# Nanobody recognition of a nucleotidyltransferase domain-containing protein

A helical arginine is the most distinctive residue of this site: three consecutive residues of the starting nanobody's CDR2 touch it. It belongs to a nucleotidyltransferase domain-containing protein from Microbacteriaceae. The structures and binding changes described here are all computed, and none has been checked by measurement.

Target: MSEVVFSTVHGSRLYGFAHEGSDHDVFVVTDSHSRRVKHTITPDGIDTTEIGIWRFLQLALSGSHQSVEAVFSPVKVWGPAGDRYRSLIAGIQVGGPEVFDKYERTIRKFCYGDYKKRRHAARLYVNLIQLRRRSSITPALDPELISFCDIVASTLSGDDLARELDVYKPKEASA

Starting nanobody: QVQLQESGGGLVQPGGSLRLSCAASGTLFSVHAMGWYRQAPGKERELVASIPGFPFEDYAESVEGRFTISRDNVKNTLYLQMNSLKPEDTAMYYCRDEHNGSWGQGTQVTVSS

Co-folded model of the target and the binder:
Amino acid sequence: MSEVVFSTVHGSRLYGFAHEGSDHDVFVVTDSHSRRVKHTITPDGIDTTEIGIWRFLQLALSGSHQSVEAVFSPVKVWGPAGDRYRSLIAGIQVGGPEVFDKYERTIRKFCYGDYKKRRHAARLYVNLIQLRRRSSITPALDPELISFCDIVASTLSGDDLARELDVYKPKEASA
Amino acid sequence: QVQLQESGGGLVQPGGSLRLSCAASGTLFSVHAMGWYRQAPGKERELVASIPGFPFEDYAESVEGRFTISRDNVKNTLYLQMNSLKPEDTAMYYCRDEHNGSWGQGTQVTVSS
């Protein structure tokens, strides 16, 4: 049985959209070279995504937003294998054309959905701007950013949000 | 119909300060990325500073540390605080709504002894 490196809440509870009735999603990284992603639901309804450290790092560095959000989560709980990987994970920088393109494709997919999907697209747009500037994100939104995401979701069409991706690209972080 | 109106330009000595304003109407100002541009005689218009619908500012290298872009979503107004002005900053300054490509009429800034 592989030891836990860290766990974190993810989804709405990480971003700041959660309320008392929101789903409880947990992301667990283990000291394993397995490439499988394991999804389980506990008897008390906790949705758990378990992933080995090798696959986790591959996904994060390639711009999979769930893995990137876990890398930068401020509410990680370190497990028995945490000391082995803590410094490596703390030093991760995420960026580059392939990552930015991955984020843009994901955002465009969510732009054309319902309110929750468009709010998700707006949140990812904020994260993409952060990635371009500083090679990291702040997954937990402050109130001003939550307000921005809600306004975008309620007022912009999918085409308008997609256009915003094309017109605003801040200076990228230096290599 | 988007309308952008710049103000606050003028003549100032080197090392002085000016604050430009851009009043916006007919647009979703609170969510649109906005920019300040400038054009000196005989030169192409260049981006000076930009800001998305939230506080995340970006600056041209030539003005970083001296200029500050900001927005007031209640007043629908974009600002450019210009400090430590140099003769090289002399130009017509334009406000732009980046989402729809609309321009203001411009306001002249002249830095001269």
């Amino acid at each position: 049985m592989s030891e836990v490196v860290f766990s974190t809440v993810h989804g709405s509870r990480l971003y700041g959209f959660a309320h008392e009735g929101s789903d409880h999603d947990v992301f667990v990284v283990t000291d394993s070279h397995s490439r499988r992603v394991k999804h389980t639901i506990t008897p008390d309804g906790i949705d758990t995504t378990e992933i080995g450290i090798w696959r986790f790092l591959q996904l994060a560095l390639s711009g999979s937003h769930q893995s990137v959000e876990a890398v930068f989560s401020p509410v990680k709980v370190w497990g028995p294998a945490g000391d082995r990987y803590r410094s490596l994970i703390a030093g991760i920088q995420v960026g580059g054309p392939e990552v930015f393109d991955k984020y843009e494709r994901t955002i465009r997919k969510f732009c054309y959905g319902d309110y929750k999907k468009r709010r998700h697209a707006a949140r990812l747009y904020v994260n993409l701007i952060q990635l371009r500037r500083r090679s990291s994100i702040t997954p937990a939104l402050d109130p001003e950013l939550i307000s921005f995401c809600d306004i975008v979701a309620s007022t912009l069409s999918g085409d308008d949000l997609a256009r915003e991706l094309d017109v605003y690209k801040p200076k990228e972080a230096s290599a | 119909q988007v309308q952008l109106q710049e103000s606050g330009g003028g003549l100032v000595q080197p090392g002085g300060s000016l604050r430009l304003s851009c009043a916006a109407s007919g647009t979703l100002f609170s969510v649109h990325a906005m920019g300040w541009y400038r054009q000196a005689p005989g030169k192409e218009r260049e981006l000076v500073a930009s800001i998305p619908g939230f506080p995340f500012e970006d600056y041209a290298e030539s003005v970083e540390g001296r200029f500050t872009i900001s927005r007031d979503n209640v007043k629908n107004t974009l600002y450019l605080q210009m400090n430590s002005l140099k003769p090289e900053d002399t130009a017509m300054y334009y406000c732009r709504d980046e989402h729809n490509g609309s321009w203001g009429q411009g306001t002249q800034v002249t830095v001269s002894s």

Numbering runs sequentially along each chain. The arginine is target Arg133, met by binder Phe56, Glu57 and Asp58. Nearby, binder Phe54 enters a hydrophobic pocket, while CDR1 and CDR3 cover the target's Leu156 and Glu164 region. Each step below tests swaps on the running best.

## The Phe54 pocket and the CDR3 edge

Step 1 is F54H + D58Y. The binder bearing F54H + D58Y is predicted to engage the target far less tightly than the running best does, so the start is kept. Phe54 fills a pocket of target Tyr125, Val126, Ile129, Leu145 and Phe148, and Asp58 forms a salt bridge with Arg133. The variant has no reliable modelled placement. Histidine's greater polarity probably suits this greasy pocket poorly.

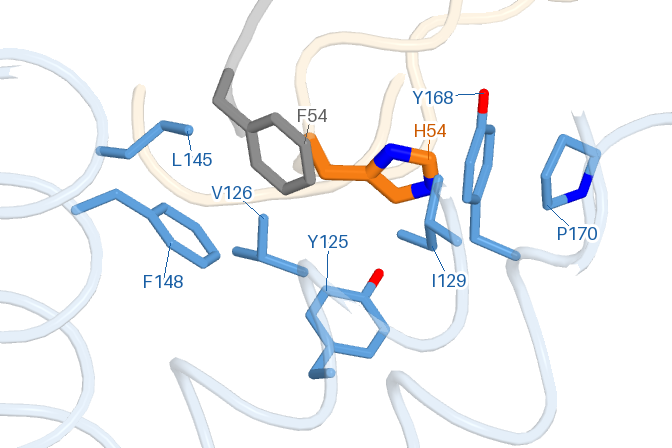
F54H, laid onto the earlier design's pose, with the old side chain gray, the new one orange, and target residues including Tyr125, Val126, Ile129, Leu145 and Phe148 blue. These views use one predicted model apiece and draw its polar contacts as dashes; the text counts only contacts that most of the models share.

Step 2 is A33R + H99F. Relative to the running best, A33R + H99F is predicted to weaken the association with the target greatly, and the start carries on. Ala33 lies against target Tyr168 and its backbone hydrogen-bonds to Glu164. His99 also hydrogen-bonds to Glu164, beside Asp160 and Arg163. The new contacts cannot be read with confidence, but phenylalanine's side chain cannot replace histidine's hydrogen bond, a likely part of the loss.

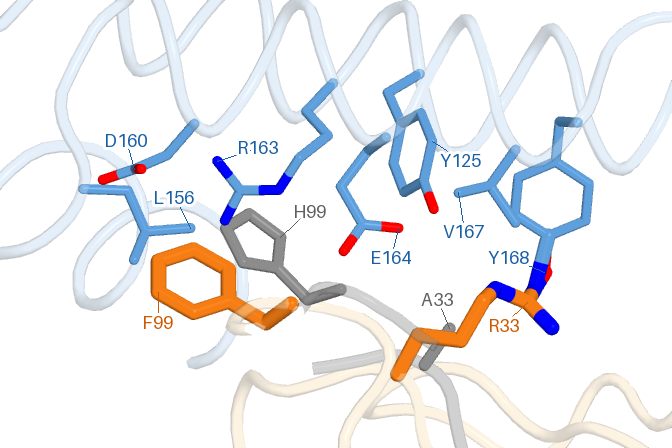
A33R and H99F, with target residues including Asp160, Arg163, Glu164 and Tyr168.

## Along the CDR2 loop

Step 3 is P55T + Y59K. Benchmarked against the running best, the P55T + Y59K variant ranks about equally for predicted binding, and the start stays in place. Pro55 rests on target Glu144; Thr55 hydrogen-bonds to it through both backbone and side chain. Tyr59 gives up its backbone hydrogen bond to Lys171, and Lys59 only grazes Arg133. Glu57 and Asp58 also lose hydrogen bonds, while Glu98 gains contact with Val167. These gains and losses may roughly cancel.

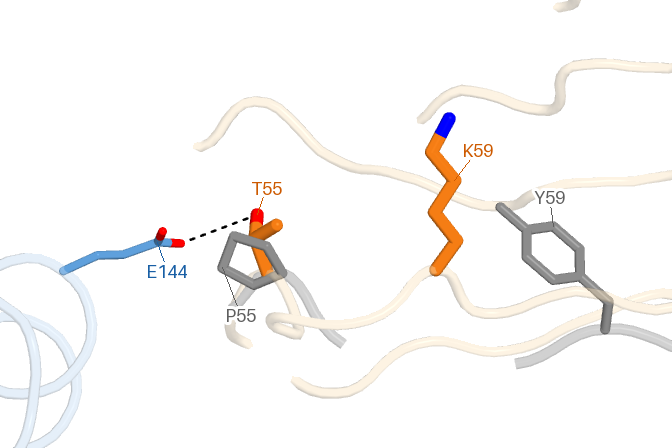
P55T and Y59K, with target Glu144.

Step 4 is P52V + F56W. Against the target, the P52V + F56W variant is predicted to perform far worse than the running best, which is unchanged. Pro52 lies on target Tyr168. Phe56 covers Ile129, Gln130, Arg133 and Pro170, and its backbone hydrogen-bonds to Tyr168. No trustworthy pose shows what replaces these contacts. Tryptophan's extra bulk may be hard to fit at position 56.

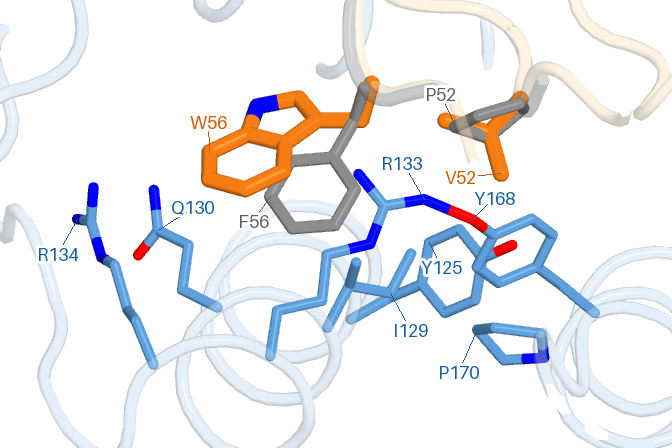
P52V and F56W, with target residues including Ile129, Gln130, Arg133, Tyr168 and Pro170.

Step 5 is G53E + P55I. The binder bearing G53E + P55I is predicted to engage the target far less tightly than the running best does, and the start is retained. Gly53 makes only slight contact with target Phe148, while Pro55 sits against Glu144. The variant's placement is uncertain. A plausible problem is the new negative charge at position 53, close to a hydrophobic patch.

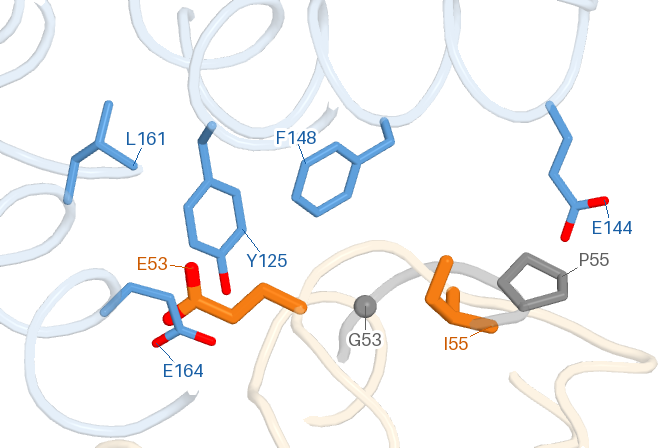
G53E and P55I, laid onto the earlier design's pose, with target residues including Glu144 and Phe148.

Step 6 is P52T + D58S. Relative to the running best, P52T + D58S is predicted to weaken the association with the target greatly; the start remains the base. The swaps affect Pro52's contact with target Tyr168 and Asp58's salt bridge with Arg133, along with the latter's side-chain hydrogen bond to the Lys171 backbone. The model does not settle on new contacts. Serine is uncharged, so it cannot restore the salt bridge, which may contribute.

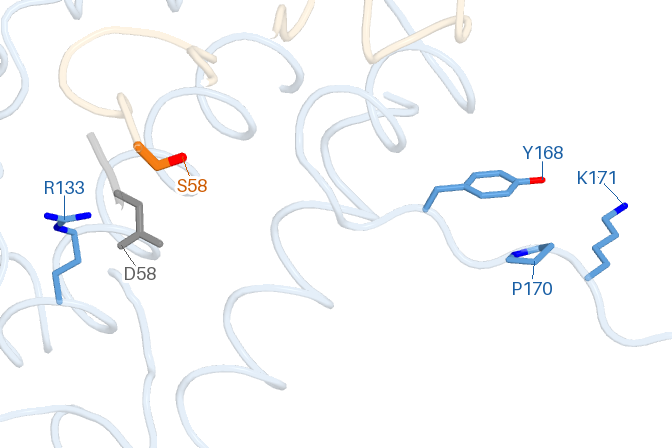
D58S, with target residues Arg133, Tyr168, Pro170 and Lys171.

Step 7 is F54I + D58Y. Benchmarked against the running best, the F54I + D58Y variant ranks far lower for predicted binding, and the start still stands. Here the new contacts are visible. Ile54 keeps its hold on target Val126, Ile129, Leu145 and Phe148 but loses Tyr125. Tyr58 touches only Pro170, without Asp58's links to Arg133 and Lys171. Isoleucine is hydrophobic but not aromatic, so it may fill the pocket less well.

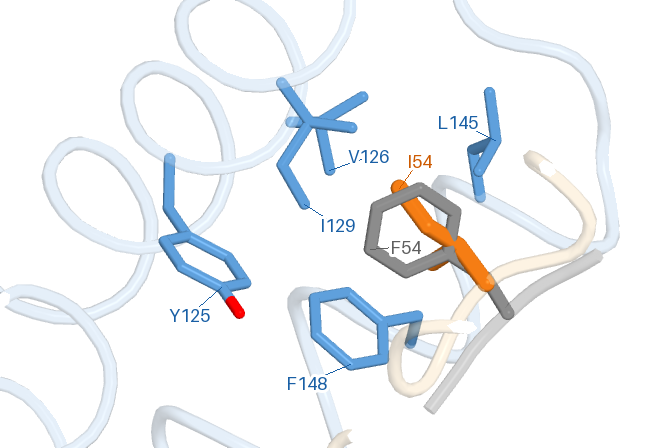
F54I, with target residues Tyr125, Val126, Ile129, Leu145 and Phe148.

Step 8 is L28F + Y59L. Against the target, the L28F + Y59L variant is predicted to perform far worse than the running best, and the start goes forward again. Leu28, in CDR1, only brushes target Thr155 and Leu156. Tyr59 contributes a backbone hydrogen bond to Lys171. With no dependable pose for the variant, these modest contacts do not account for so large a drop.

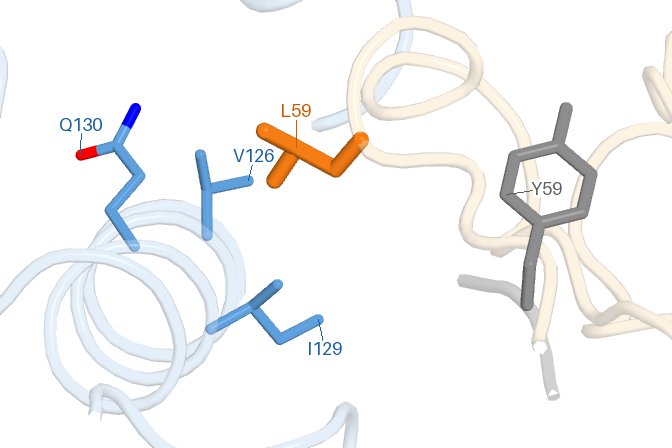
Y59L, laid onto the earlier design's pose, with target residues Val126, Ile129 and Gln130.

## The Arg133 and Tyr168 surface

Step 9 is I51V + F56L. The binder bearing I51V + F56L is predicted to engage the target more tightly than the running best does, and becomes the new running best. Val51 keeps the same faint contact with target Tyr168 that Ile51 had. Leu56 still covers Ile129, Gln130 and Arg133 but gives up Pro170 and the backbone hydrogen bond to Tyr168. Elsewhere, Ser50 gains a hydrogen bond to Tyr168, and Asp58 now also lies against Arg133. Leucine's smaller side chain may fit this surface more easily.

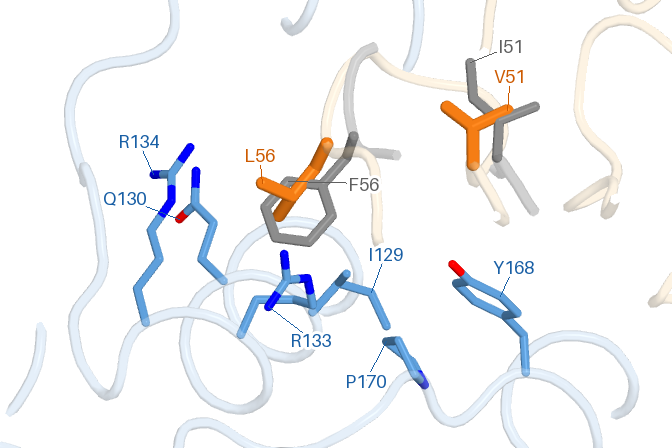
I51V and F56L, with target residues including Ile129, Gln130, Arg133, Tyr168 and Pro170.

Step 10 is H32Y + D58Q. Relative to the running best, H32Y + D58Q is predicted to strengthen the association with the target, and both swaps are carried forward. His32 hardly reaches target Glu164, whereas Tyr32 settles against Leu156. Gln58 loses the salt bridge with Arg133 but keeps contact with Arg133, Pro170 and Lys171, as well as its side-chain hydrogen bond to the Lys171 backbone. Tyr32's added contact may outweigh the lost charge pairing.

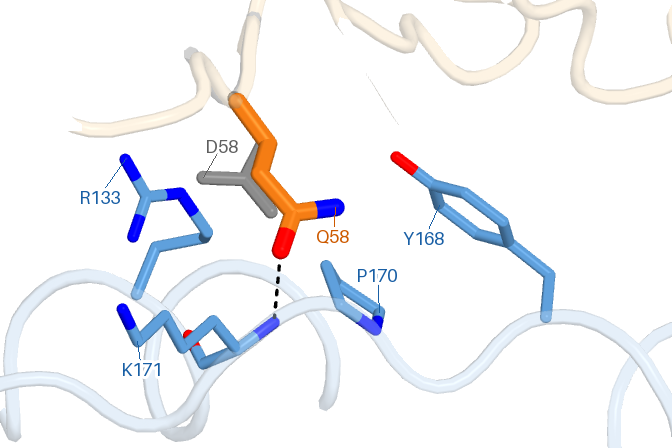
D58Q, with target residues Arg133, Tyr168, Pro170 and Lys171.

Step 11 is Y32I + P52D. Benchmarked against the running best, the Y32I + P52D variant ranks far lower for predicted binding, so the step 10 design is kept. The binder shifts to a different pose. Ile32 leaves target Leu156 for a marginal touch on Ile129, and Asp52 trades Tyr168 for salt bridges with Arg133 and Arg134. The charge attraction may help draw the loop away from its earlier position.

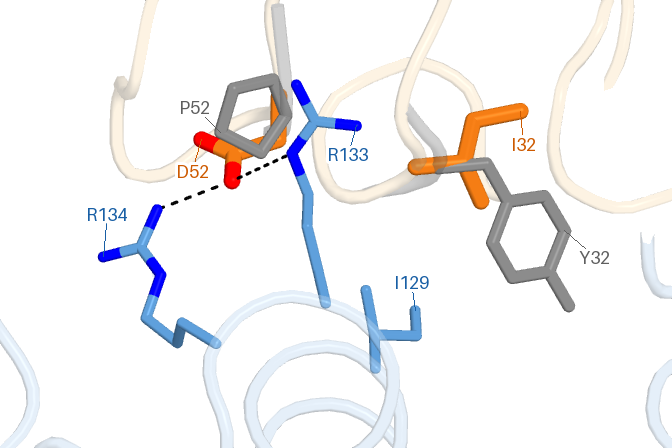
Y32I and P52D, with the old binder laid onto the new pose and target residues Ile129, Arg133 and Arg134.

## CDR1, CDR3 and the rim of the site

Step 12 is F54W + H99E. Against the target, the F54W + H99E variant is predicted to perform far worse than the running best, which does not change. Phe54 still occupies the pocket around target Tyr125 and Phe148. His99 touches Asp160, Arg163 and Glu164, with hydrogen bonds to the last two. The model offers no firm replacement contacts. Glu99 would bring negative charge towards Asp160 and Glu164, so repulsion is a reasonable suspect.

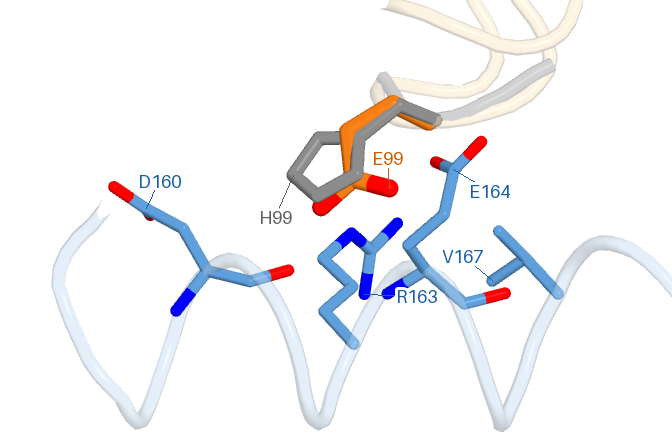
H99E, laid onto the earlier design's pose, with target residues Asp160, Arg163, Glu164 and Val167.

Step 13 is V31A + S50A. The binder bearing V31A + S50A is predicted to engage the target far less tightly than the running best does, leaving the step 10 design in front. Val31 leans on target Leu156, and Ser50 both touches and hydrogen-bonds to Tyr168. The variant's pose is unclear. Alanine offers less hydrophobic surface at 31 and no side-chain hydrogen bond at 50, either of which could hurt.

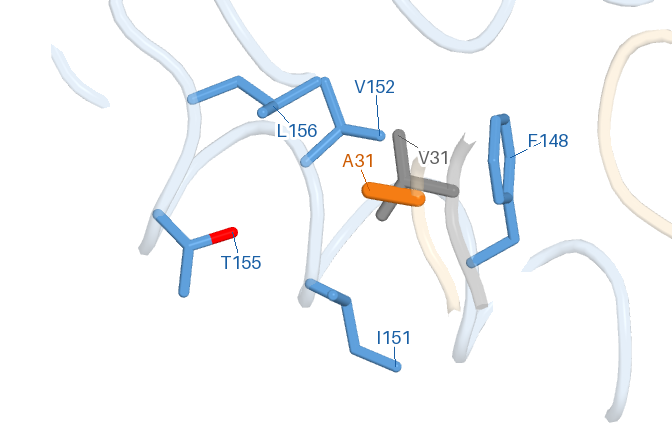
V31A, with target residues Phe148, Ile151, Val152, Thr155 and Leu156.

Step 14 is L56W + Q58D. Relative to the running best, L56W + Q58D is predicted to weaken the association with the target greatly, and neither swap is kept. Trp56 loses target Ile129 and reaches Arg134, while still touching Gln130 and Arg133. Asp58 regains the salt bridge with Arg133 and keeps its hydrogen bond to the Lys171 backbone; Tyr59 adds another backbone bond there. Since polar contacts increase, tryptophan's bulk is the likelier problem, though the pair is not separated.

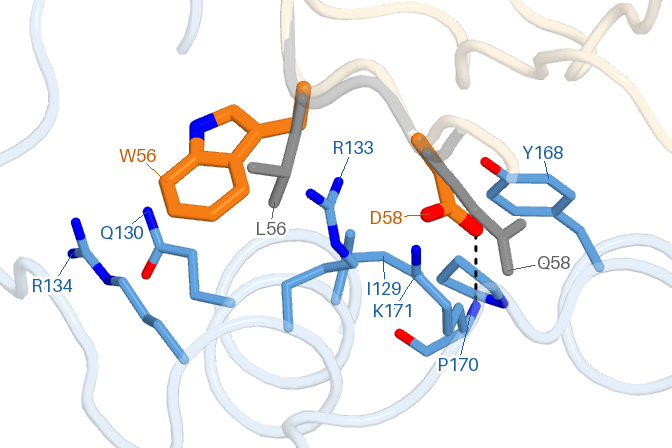
L56W and Q58D, with target residues including Ile129, Gln130, Arg133, Arg134 and Lys171.

Step 15 is L28F + H99R. Benchmarked against the running best, the L28F + H99R variant ranks far lower for predicted binding, and the step 10 design remains. Leu28 barely meets target Leu156, while His99 holds Asp160, Arg163 and Glu164. No clear pose emerges for the variant. Arg99 could attract the two acids but would also face Arg163's like charge, so the contacts leave the size of the loss unexplained.

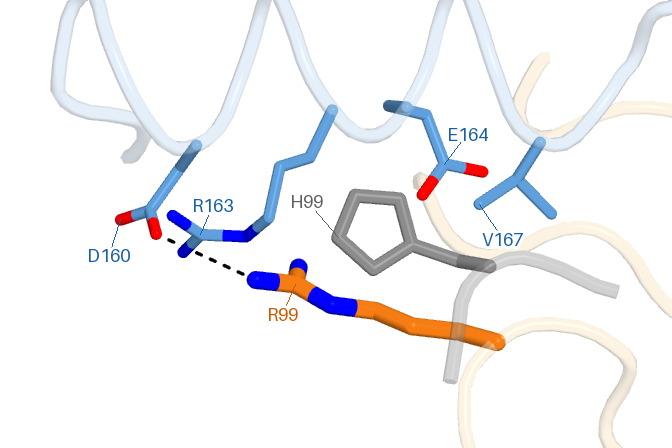
H99R, with target residues Asp160, Arg163, Glu164 and Val167.

The overall best is therefore the step 10 design, which carries I51V + F56L + H32Y + D58Q and is predicted to bind far better than the start.

Final nanobody: QVQLQESGGGLVQPGGSLRLSCAASGTLFSVYAMGWYRQAPGKERELVASVPGFPLEQYAESVEGRFTISRDNVKNTLYLQMNSLKPEDTAMYYCRDEHNGSWGQGTQVTVSS

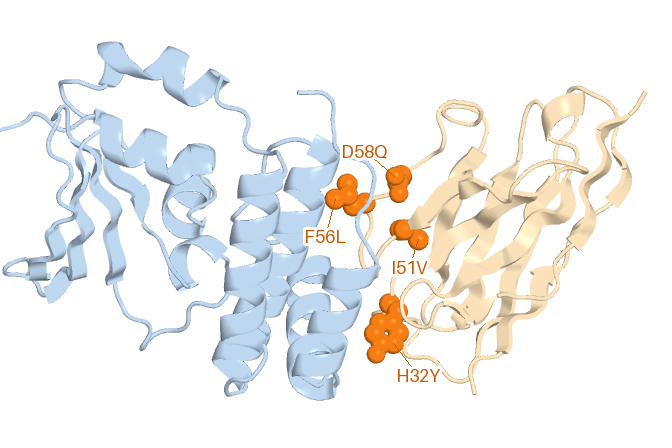
The whole final complex, with the target pale blue, the binder pale orange, and the side chains that differ from the start shown as orange spheres.

## What this target wants from a binder

The predictions favor an aromatic, hydrophobic Phe54 in the pocket of target Tyr125, Val126, Ile129, Leu145 and Phe148; histidine, isoleucine and tryptophan all appear in much weaker variants. They also favor Pro52 against Tyr168, and His99 beside Asp160, Arg163 and Glu164. Every replacement tried at these positions came with a second swap, so the evidence is consistent rather than isolated.

Near Arg133, a mid-sized hydrophobic residue at 56 looks best: leucine appears in the improved designs, tryptophan only in much weaker ones. At 58, glutamine works alongside Tyr32, so a salt bridge to Arg133 does not seem essential, while tyrosine and serine fare badly in their pairings. Tyr32 and Val31 offer hydrophobic contact to Leu156, and Ser50 a hydrogen bond to Tyr168.

Position 55 seems more forgiving, since threonine is tolerated alongside Y59K. What the predictions advise against is added bulk at 56, and, more tentatively, new charge at 33, 52, 53 or 99.